# Mutating a minibinder against a Bacillota ribokinase

Target, ribokinase from Bacillota: MKVLNFGSLNLDYVYSVDHMVAPGETLASSGMNIFCGGKGLNQSIALAKAGVDVYHAGMIGEEGGILLKACKEGGVNADFIKSIPGKSGHTIIQVDKNGQNCILLYGGANRSITKEYVDEVLAHFEKGDILLLQNEINMLDYIIDCAYEKGMMIILNPSPYDDALEACDFGKISMFLLNEIEGGQVTGETQTDRILERLKEIYPEAKVVLTLGGEGSVYQYKEEQYRQGIYKVKAVDTTAAGDTFTGYFISSVIDKMPVQDGLALAAKASAIAVSRQGATASIPLRDEVLNVRL

Starting binder, 76 residues: RQSPYDRYSTVFSGNQLSVALYDGDVLRGSVPISLLDPDTGEPMSRDEARANVERALRENLPEISEEMIREILAQV

Here is the predicted structure of the unmutated complex.
């Protein structure tokens, strides 16, 4: 069983400023830092840290070598990452003295996925292999259709929600991994139980894993439902909580763990991640999770 | 080692030391610390690893005590 994460790779250019630059103003930053990100990359690193042999498929620009380095250091197989002319996906982020930010996103190489590239990548995968997707690349509808035809298990984190997702046949999704906001965007519902009920009504063959922040998480498949509370920690940085949960829960599916044990594993991993600074830097190694006292 | 105030744990996995700090049943923080030289990718010497571990503990776990630091460094 191979695991493919077909997703974004992003460069985040973070500028420390006194205030958000105004129209017509030139403002010198006090510092600039470059971070590797993107939901795709973050979830690949989470999978690798959970002990999964993960392949990342996606595109980077000419300056994207740091993204390849991040994959290699994170234990992610980068054989399918393709470098193309132009810029990687990236953000320009101003962070002011009060910690507020604004973000300008350029899709770059993440929007340059082609049918030929999809076909090349998917030729290495077969029935029963896992495909993980988010919504930060183009061609999602084609990728879903092709992977479904091959009999792959398709796992979707439908984030961010936009019109591109409407082109996708969600009837082909094997498992949704999403939070309450994302569930609300997909269903039009606002209450947790109504989100779960609506997903069962419109996608009765799909498994649903719904994260609830401080209320924990719920797994639903047909008439089965499992709930998991949080593990209490001093929260420091919640940035990677969702991606950590996603990576560790999928690792439990690969390991064929009972669902309740998988939810607990992912909840423990998320608790460790939120107890420390960083995005991917906060994601625990599997041995950390197995040895933590929670 | 048993303590009536079991306030930290250590996990060595591969080339990483992870230290977790607790207040009773509550995880207060943790820090993953590489034991590899960032320039060469080879394991640090013991003296280098100890210096790096001490720095990471002080920077990332501000509630850690000097006694805990000494105990952790003895494991490195």
């Amino acid at each position: 069983m191979k695991v493919l994460n077909f997703g974004s790779l992003n460069l985040d250019y973070v500028y420390s400023v006194d205030h958000m630059v105004a129209p017509g103003e030139t403002l010198a930053s006090s510092g600039m830092n470059i971070f590797c990100g993107g939901k795709g990359l973050n979830q690949s690193i989470a999978l690798a840290k959970a002990g999964v042999d993960v392949y990342h498929a996606g595109m980077i620009g000419e300056e994207g070598g740091i993204l390849l380095k991040a994959c290699k250091e994170g234990g992610v197989n980068a054989d399918f990452i393709k470098s193309i002319p132009g810029k990687s996906g990236h953000t320009i982020i101003q962070v002011d003295k009060n910690g507020q930010n604004c973000i300008l996103l350029y899709g770059g190489a993440n929007r340059s996925i082609t049918k030929e590239y999809v076909d090349e990548v998917l030729a290495h995968f077969e029935k029963g292999d896992i495909l993980l997707l988010q919504n930060e690349i183009n061609m999602l509808d084609y990728i879903i259709d092709c992977a479904y035809e091959k009999g792959m298990m398709i796992i979707l984190n439908p984030s961010p929600y936009d019109d591109a997702l409407e082109a996708c046949d969600f009837g082909k999704i094997s498992m949704f991994l999403l939070n309450e906001i994302e569930g609300g965007q997909v269903t039009g519902e606002t209450q947790t139980d109504r989100i779960l009920e609506r997903l069962k009504e419109i996608y009765p063959e799909a498994k649903v894993v719904l994260t609830l922040g401080g209320e924990g998480s719920v797994y639903q498949y047909k008439e089965e439902q499992y709930r998991q509370g949080i593990y209490k920690v001093k929260a420091v940085d919640t940035t990677a909580a969702g991606d950590t949960f996603t990576g560790y829960f999928i690792s439990s599916v690969i390991d064929k763990m009972p669902v309740q044990d998988g939810l607990a594993l992912a909840a423990k991993a998320s608790a460790i991640a939120v107890s420390r600074q960083g995005a991917t830097a906060s994601i625990p190694l599997r041995d950390e999770v197995l040895n933590v006292r929670l | 080692r048993q303590s009536p105030y079991d306030r930290y744990s250590t996990v060595f996995s591969g080339n990483q030391l992870s230290v977790a700090l607790y207040d009773g049943d509550v995880l207060r923080g943790s820090v993953p610390i590489s034991l590899l030289d960032p320039d060469t990718g080879e394991p640090m010497s013991r003296d280098e690893a100890r210096a790096n571990v001490e720095r990471a503990l002080r920077e990332n776990l501000p509630e850690i005590s000097e006694e805990m630091i000494r105990e952790i460094l003895a494991q490195v």

The site lies toward the target's C terminus, where I272, S275, D287, E288 and N291 sit in helices, and K232 to K234, R276, L285 and V292 to L294 in loops. The binder meets it mainly with three strands. On strand 1, V11 and S13 face D287; on strand 2, Q16 and S18 hydrogen-bond to E288; on strand 3, L27 pairs its backbone with K234, while S30 and P32 meet R276.

All structures and binding outcomes here are computed, not measured. Each variant is built on the current lead, initially the starting binder, and compared with it.

## S18->M

S18->M is predicted to bind less well than the current lead. The binder's S18 packs against the target's E288 and hydrogen-bonds to it, whereas the methionine variant has no reliable placement. Methionine is longer and lacks a hydroxyl, so it probably crowds the carboxylate while offering no comparable bond.

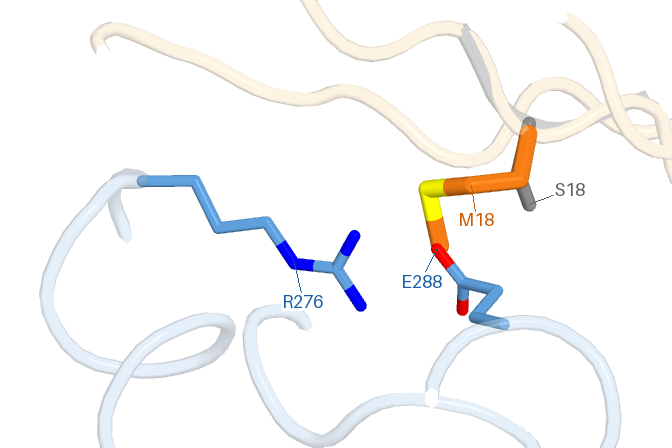
S18->M overlaid on the earlier pose near R276 and E288, with the old side chain gray, the new one orange and target residues blue. These views use one predicted model apiece and draw its polar contacts as dashes; only those that persist from model to model count as bonds in the text.

## V11->K + V26->E + R28->S + P32->S

The binding outlook for V11->K + V26->E + R28->S + P32->S is likely negative. In the lead, V11 rests on the target's D287 and N291, V26 on V233 and P32 on R276, while R28 sits near the like-charged K234. The variant cannot be placed with confidence. Making those nonpolar contacts polar may outweigh any relief of repulsion, but the effects cannot be separated.

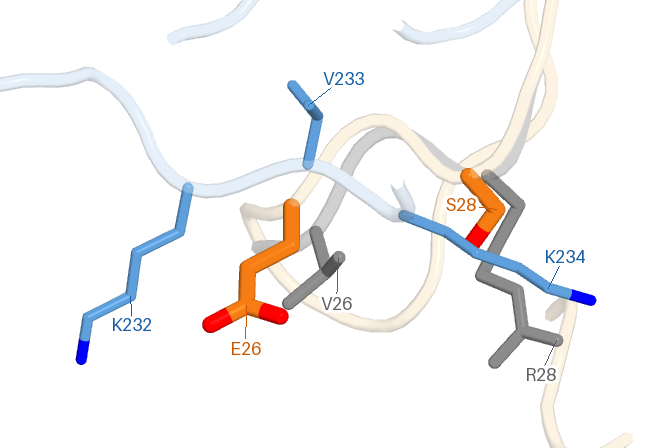
R28->S and V26->E on the earlier pose, beside the target's K232, V233 and K234.

## G29->K

G29->K decreases predicted binding. The binder's G29, on strand 3, only grazes the target's S275, and with lysine the docking becomes uncertain. So faint a contact explains little, although the strand may need glycine's small size to approach the target.

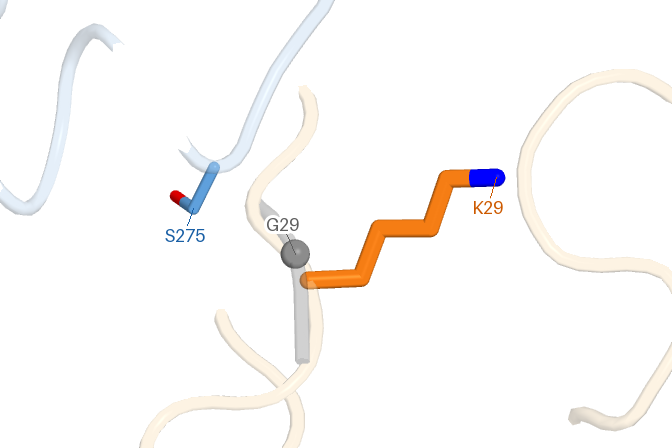
G29->K beside the target's S275.

## S18->R

Following S18->R, the binder is expected to hold the target less tightly. Arginine could in principle replace serine's hydrogen bond to the target's E288 with a salt bridge, yet no convincing complex emerges. As with methionine, I suspect the side chain is too long for the space.

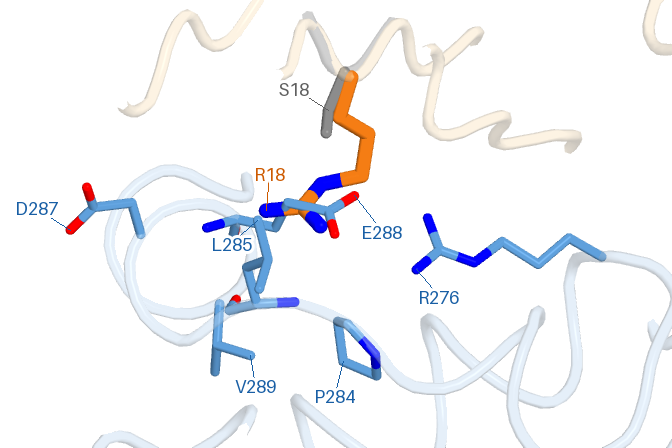
S18->R on the earlier pose, near target residues including R276, D287 and E288.

## P32->D

With P32->D, the modelled association seems to deteriorate. Proline packs against the target's R276, and the aspartate variant has no dependable pose, despite offering an opposite charge. The ring's nonpolar surface or its backbone restraint may matter more here.

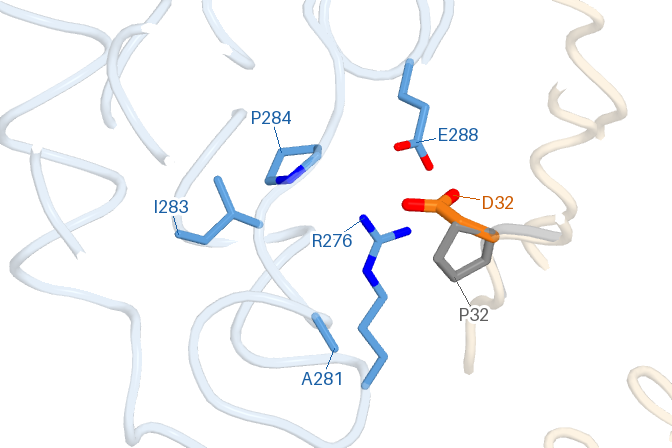
P32->D on the earlier pose, near target residues including R276, A281 and E288.

## D6->E + V11->H + S18->I + G29->Q

D6->E + V11->H + S18->I + G29->Q is computed to reduce affinity, and its position on the target is unresolved. In the lead, D6 and G29 merely brush the target's R293 and S275, V11 packs on D287 and N291, and S18 bonds to E288. Every replacement is larger and the serine hydroxyl goes, so several causes are plausible.

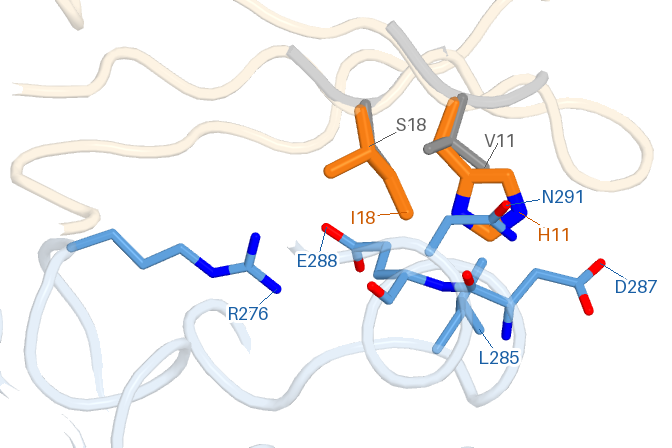
V11->H and S18->I on the earlier pose, near target residues including D287, E288 and N291.

## S18->G + R28->K + G29->A + V31->F

S18->G + R28->K + G29->A + V31->F shows a decline in predicted affinity, with no trustworthy pose. Glycine cannot make S18's side-chain bond to the target's E288, and lysine keeps a positive charge near K234. Alanine and phenylalanine add bulk where the binder skims S275 and R276. No single mutation can be blamed.

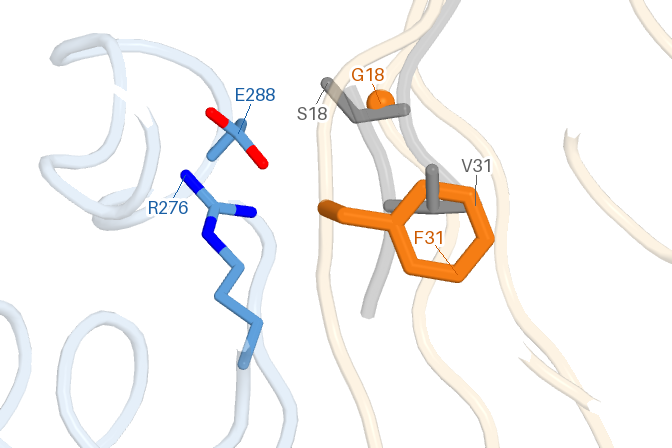
S18->G and V31->F on the earlier pose, with the target's R276 and E288.

## S9->Q

The binding outlook for S9->Q is likely positive, and it becomes the current lead. The binder's S9, on strand 1, makes no consistent target contact. Glutamine hydrogen-bonds to the backbone of the target's N291 and R293 and packs against V292, so its longer reach and amide tip appear to suit this exposed main chain.

Elsewhere, the binder's D25 gains packing and a salt bridge with K232, and V26 also settles against K232, while V11 loses its packing on D287.

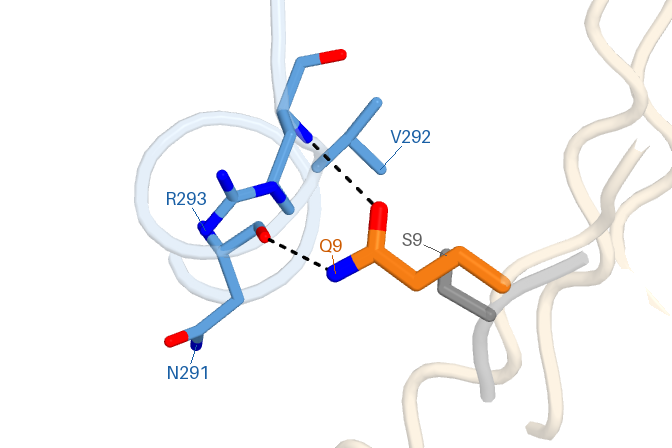
S9->Q with the target's N291, V292 and R293.

## D6->V + F12->R + S13->E + Q16->R

D6->V + F12->R + S13->E + Q16->R brings a large decrease in predicted binding, and the model cannot settle on a complex. D6 and F12 have no regular target partners, but S13 hydrogen-bonds to the target's D287, and Q16 bonds to E288 and packs on L285. Glutamate beside D287 should be repulsive, though that is only one candidate cause.

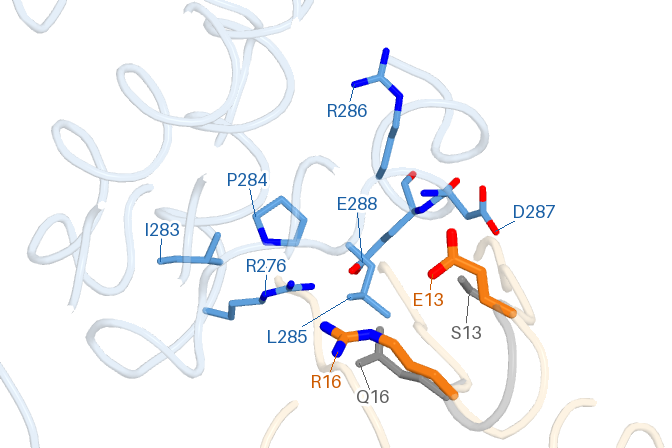
Q16->R and S13->E on the earlier pose, near target residues including L285, D287 and E288.

## R28->L

Following R28->L, the binder is predicted to bind much more tightly, and this is the new lead. Both arginine and leucine pack against the target's K234, so the partner is unchanged. The likely difference is charge: leucine can lie along the lysine's aliphatic stem without repelling its tip.

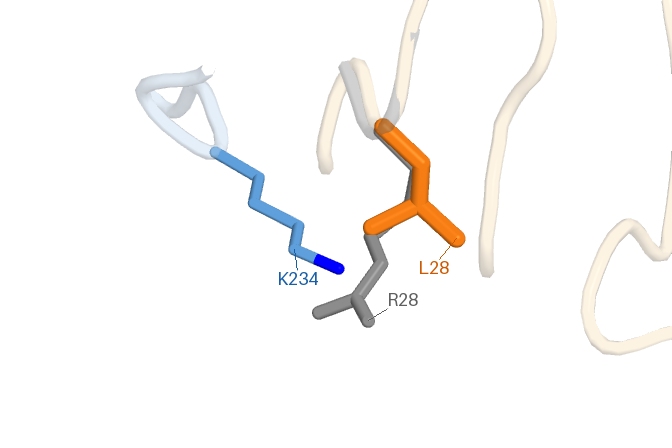
R28->L against the target's K234.

## L61->F

With L61->F, the modelled association seems to weaken, so the lead stays. Neither side chain at this binder loop position keeps contact with the target. However, Q16 loses its hydrogen bond to the target's E288, and L27 its packing on I272. The effect looks indirect, and the contacts do not reveal how it arises.

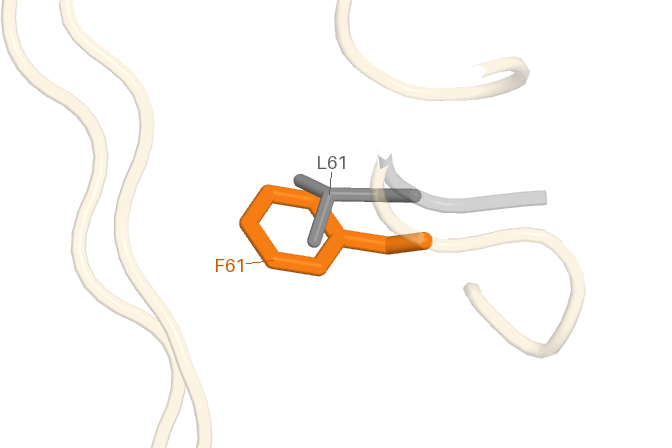
L61->F, with no target residue near enough to draw.

## V11->L + S18->R + L27->V + P38->K

V11->L + S18->R + L27->V + P38->K is computed to reduce affinity sharply, leaving no credible docking. In the lead, L27 pairs with the backbone of the target's K232 and K234 and nestles among V233, I272, S275 and L294, a patch valine may underfill. V11 packs on N291 and V292, and P38 has no stable contact. S18->R, which removes the serine bond to E288, was already unfavorable alone, so valine's share is unknown.

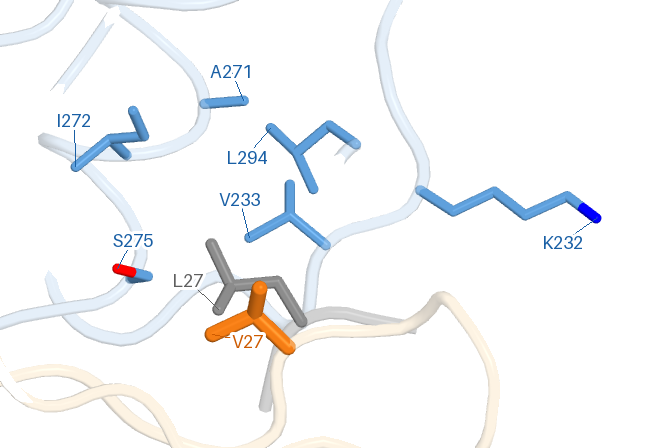
L27->V on the earlier pose, among target residues including V233, I272, S275 and L294.

## S13->K + D25->E + L27->R + G29->S

S13->K + D25->E + L27->R + G29->S shows a steep decline in predicted affinity, and its binding mode is undefined. S13 bonds to the target's D287 in the lead, while D25 and G29 only skim K232 and S275. Arginine in L27's largely nonpolar patch is my main suspect, but this variant does not isolate it.

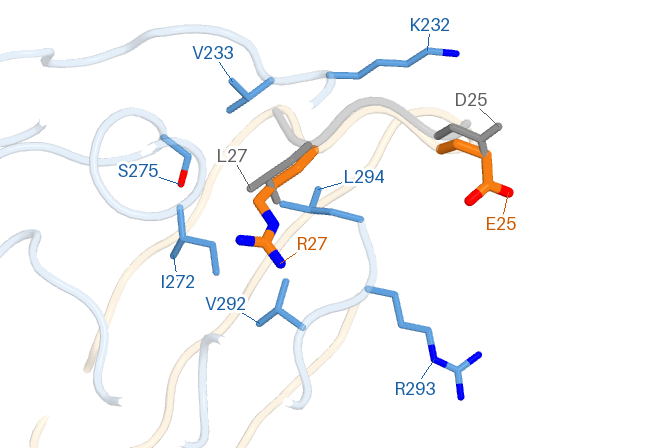
L27->R and D25->E on the earlier pose, near target residues including K232, V233, I272 and L294.

## Q2->D + Y22->F + L61->F + E67->R

The binding outlook for Q2->D + Y22->F + L61->F + E67->R is likely positive, and all four pass into the current lead. Only position 22, on strand 2, engages the target. Tyrosine hydrogen-bonds to the backbone of R293, whereas phenylalanine packs on L294, a natural partner for a nonpolar ring. Loop positions 2 and 61 and helix position 67 make no lasting target contact before or after.

Meanwhile, the binder's Q9 loses its bond to N291 and its packing on V292, and Q16 loses its bond to E288. Y22->F is a tempting explanation for the predicted gain, but it is never tested alone, and L61->F by itself went the other way.

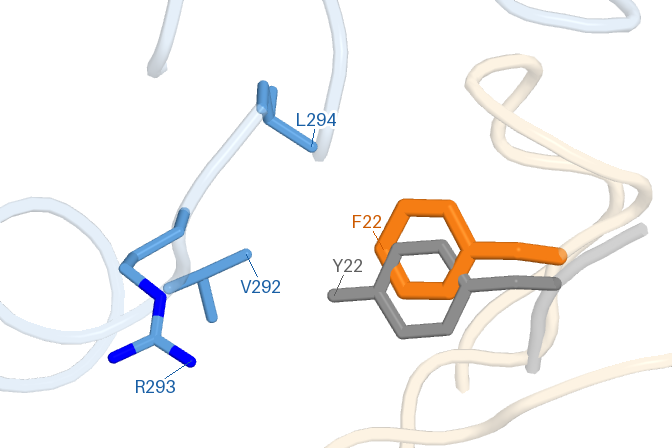
Y22->F with the target's V292, R293 and L294.

## L27->D

L27->D greatly decreases predicted binding, and no well-defined complex remains. Leucine packs against the target's V233, S275 and L294 while its backbone pairs with K232 and K234. Aspartate would put a short, charged group into that patch, probably disturbing the pairing too. This single mutation supports the view that position 27 needs nonpolar bulk.

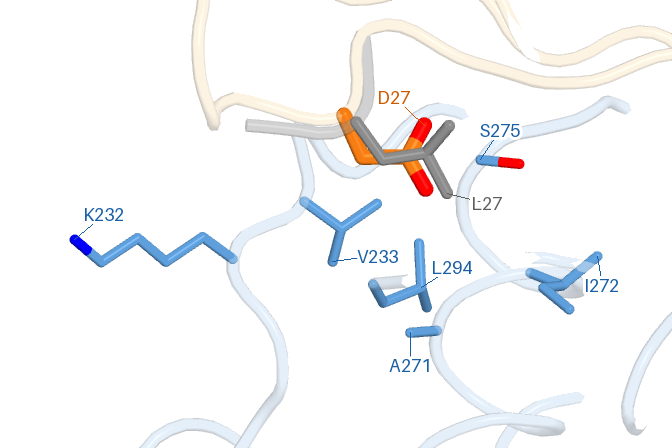
L27->D on the earlier pose, among target residues including V233, I272, S275 and L294.

## L28->A

Following L28->A, the binder is expected to bind about as tightly as the current lead, which is retained. Leucine packs on the target's K234 and alanine hardly reaches it, while the binder's L27 regains contact with I272. This suggests that the earlier benefit at position 28 came mostly from removing arginine, with leucine's own packing adding little.

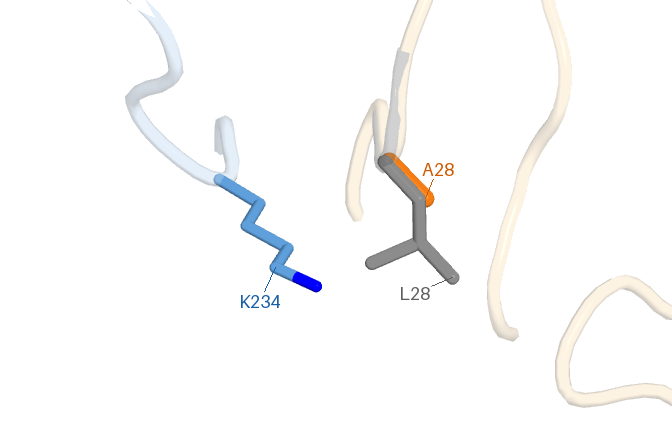
L28->A beside the target's K234.

## The resulting design

The best design carries Q2->D + S9->Q + Y22->F + R28->L + L61->F + E67->R. It has a confidently modelled interface and is predicted to bind far better than the start.

Final sequence: RDSPYDRYQTVFSGNQLSVALFDGDVLLGSVPISLLDPDTGEPMSRDEARANVERALRENFPEISERMIREILAQV

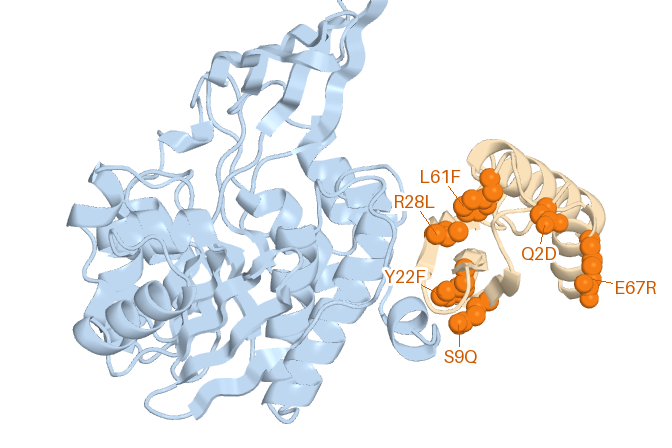
The final complex, with the target pale blue, the binder pale orange and side chains that differ from the start as orange spheres.

## What this target wants

The predictions favor a binder anchored through strand 3. L27 pairs with the backbone of the target's K232 and K234 and packs among V233, S275 and L294. Beside it, D25 forms a salt bridge with K232 and V26 packs on K232 and V233. Further along, S30 hydrogen-bonds to S275 and R276, and P32 rests on R276. Position 28 does best uncharged, with leucine and alanine about equal, and position 29 as glycine.

On the other strands, they favor keeping small hydroxyl side chains, S13 and S18, against the target's D287 and E288, and V11 against N291 and V292, although positions 11 and 13 were only changed in combinations. Glutamine at 9 reaches the backbone of R293, and phenylalanine at 22 fits L294, with its own contribution unproven.

The things to avoid are positive charge beside the target's K234, charge at binder position 27, long side chains at 18 or 29, and aspartate in place of P32. On this surface, a nearby opposite charge is not enough to justify replacing a compact residue that already fits.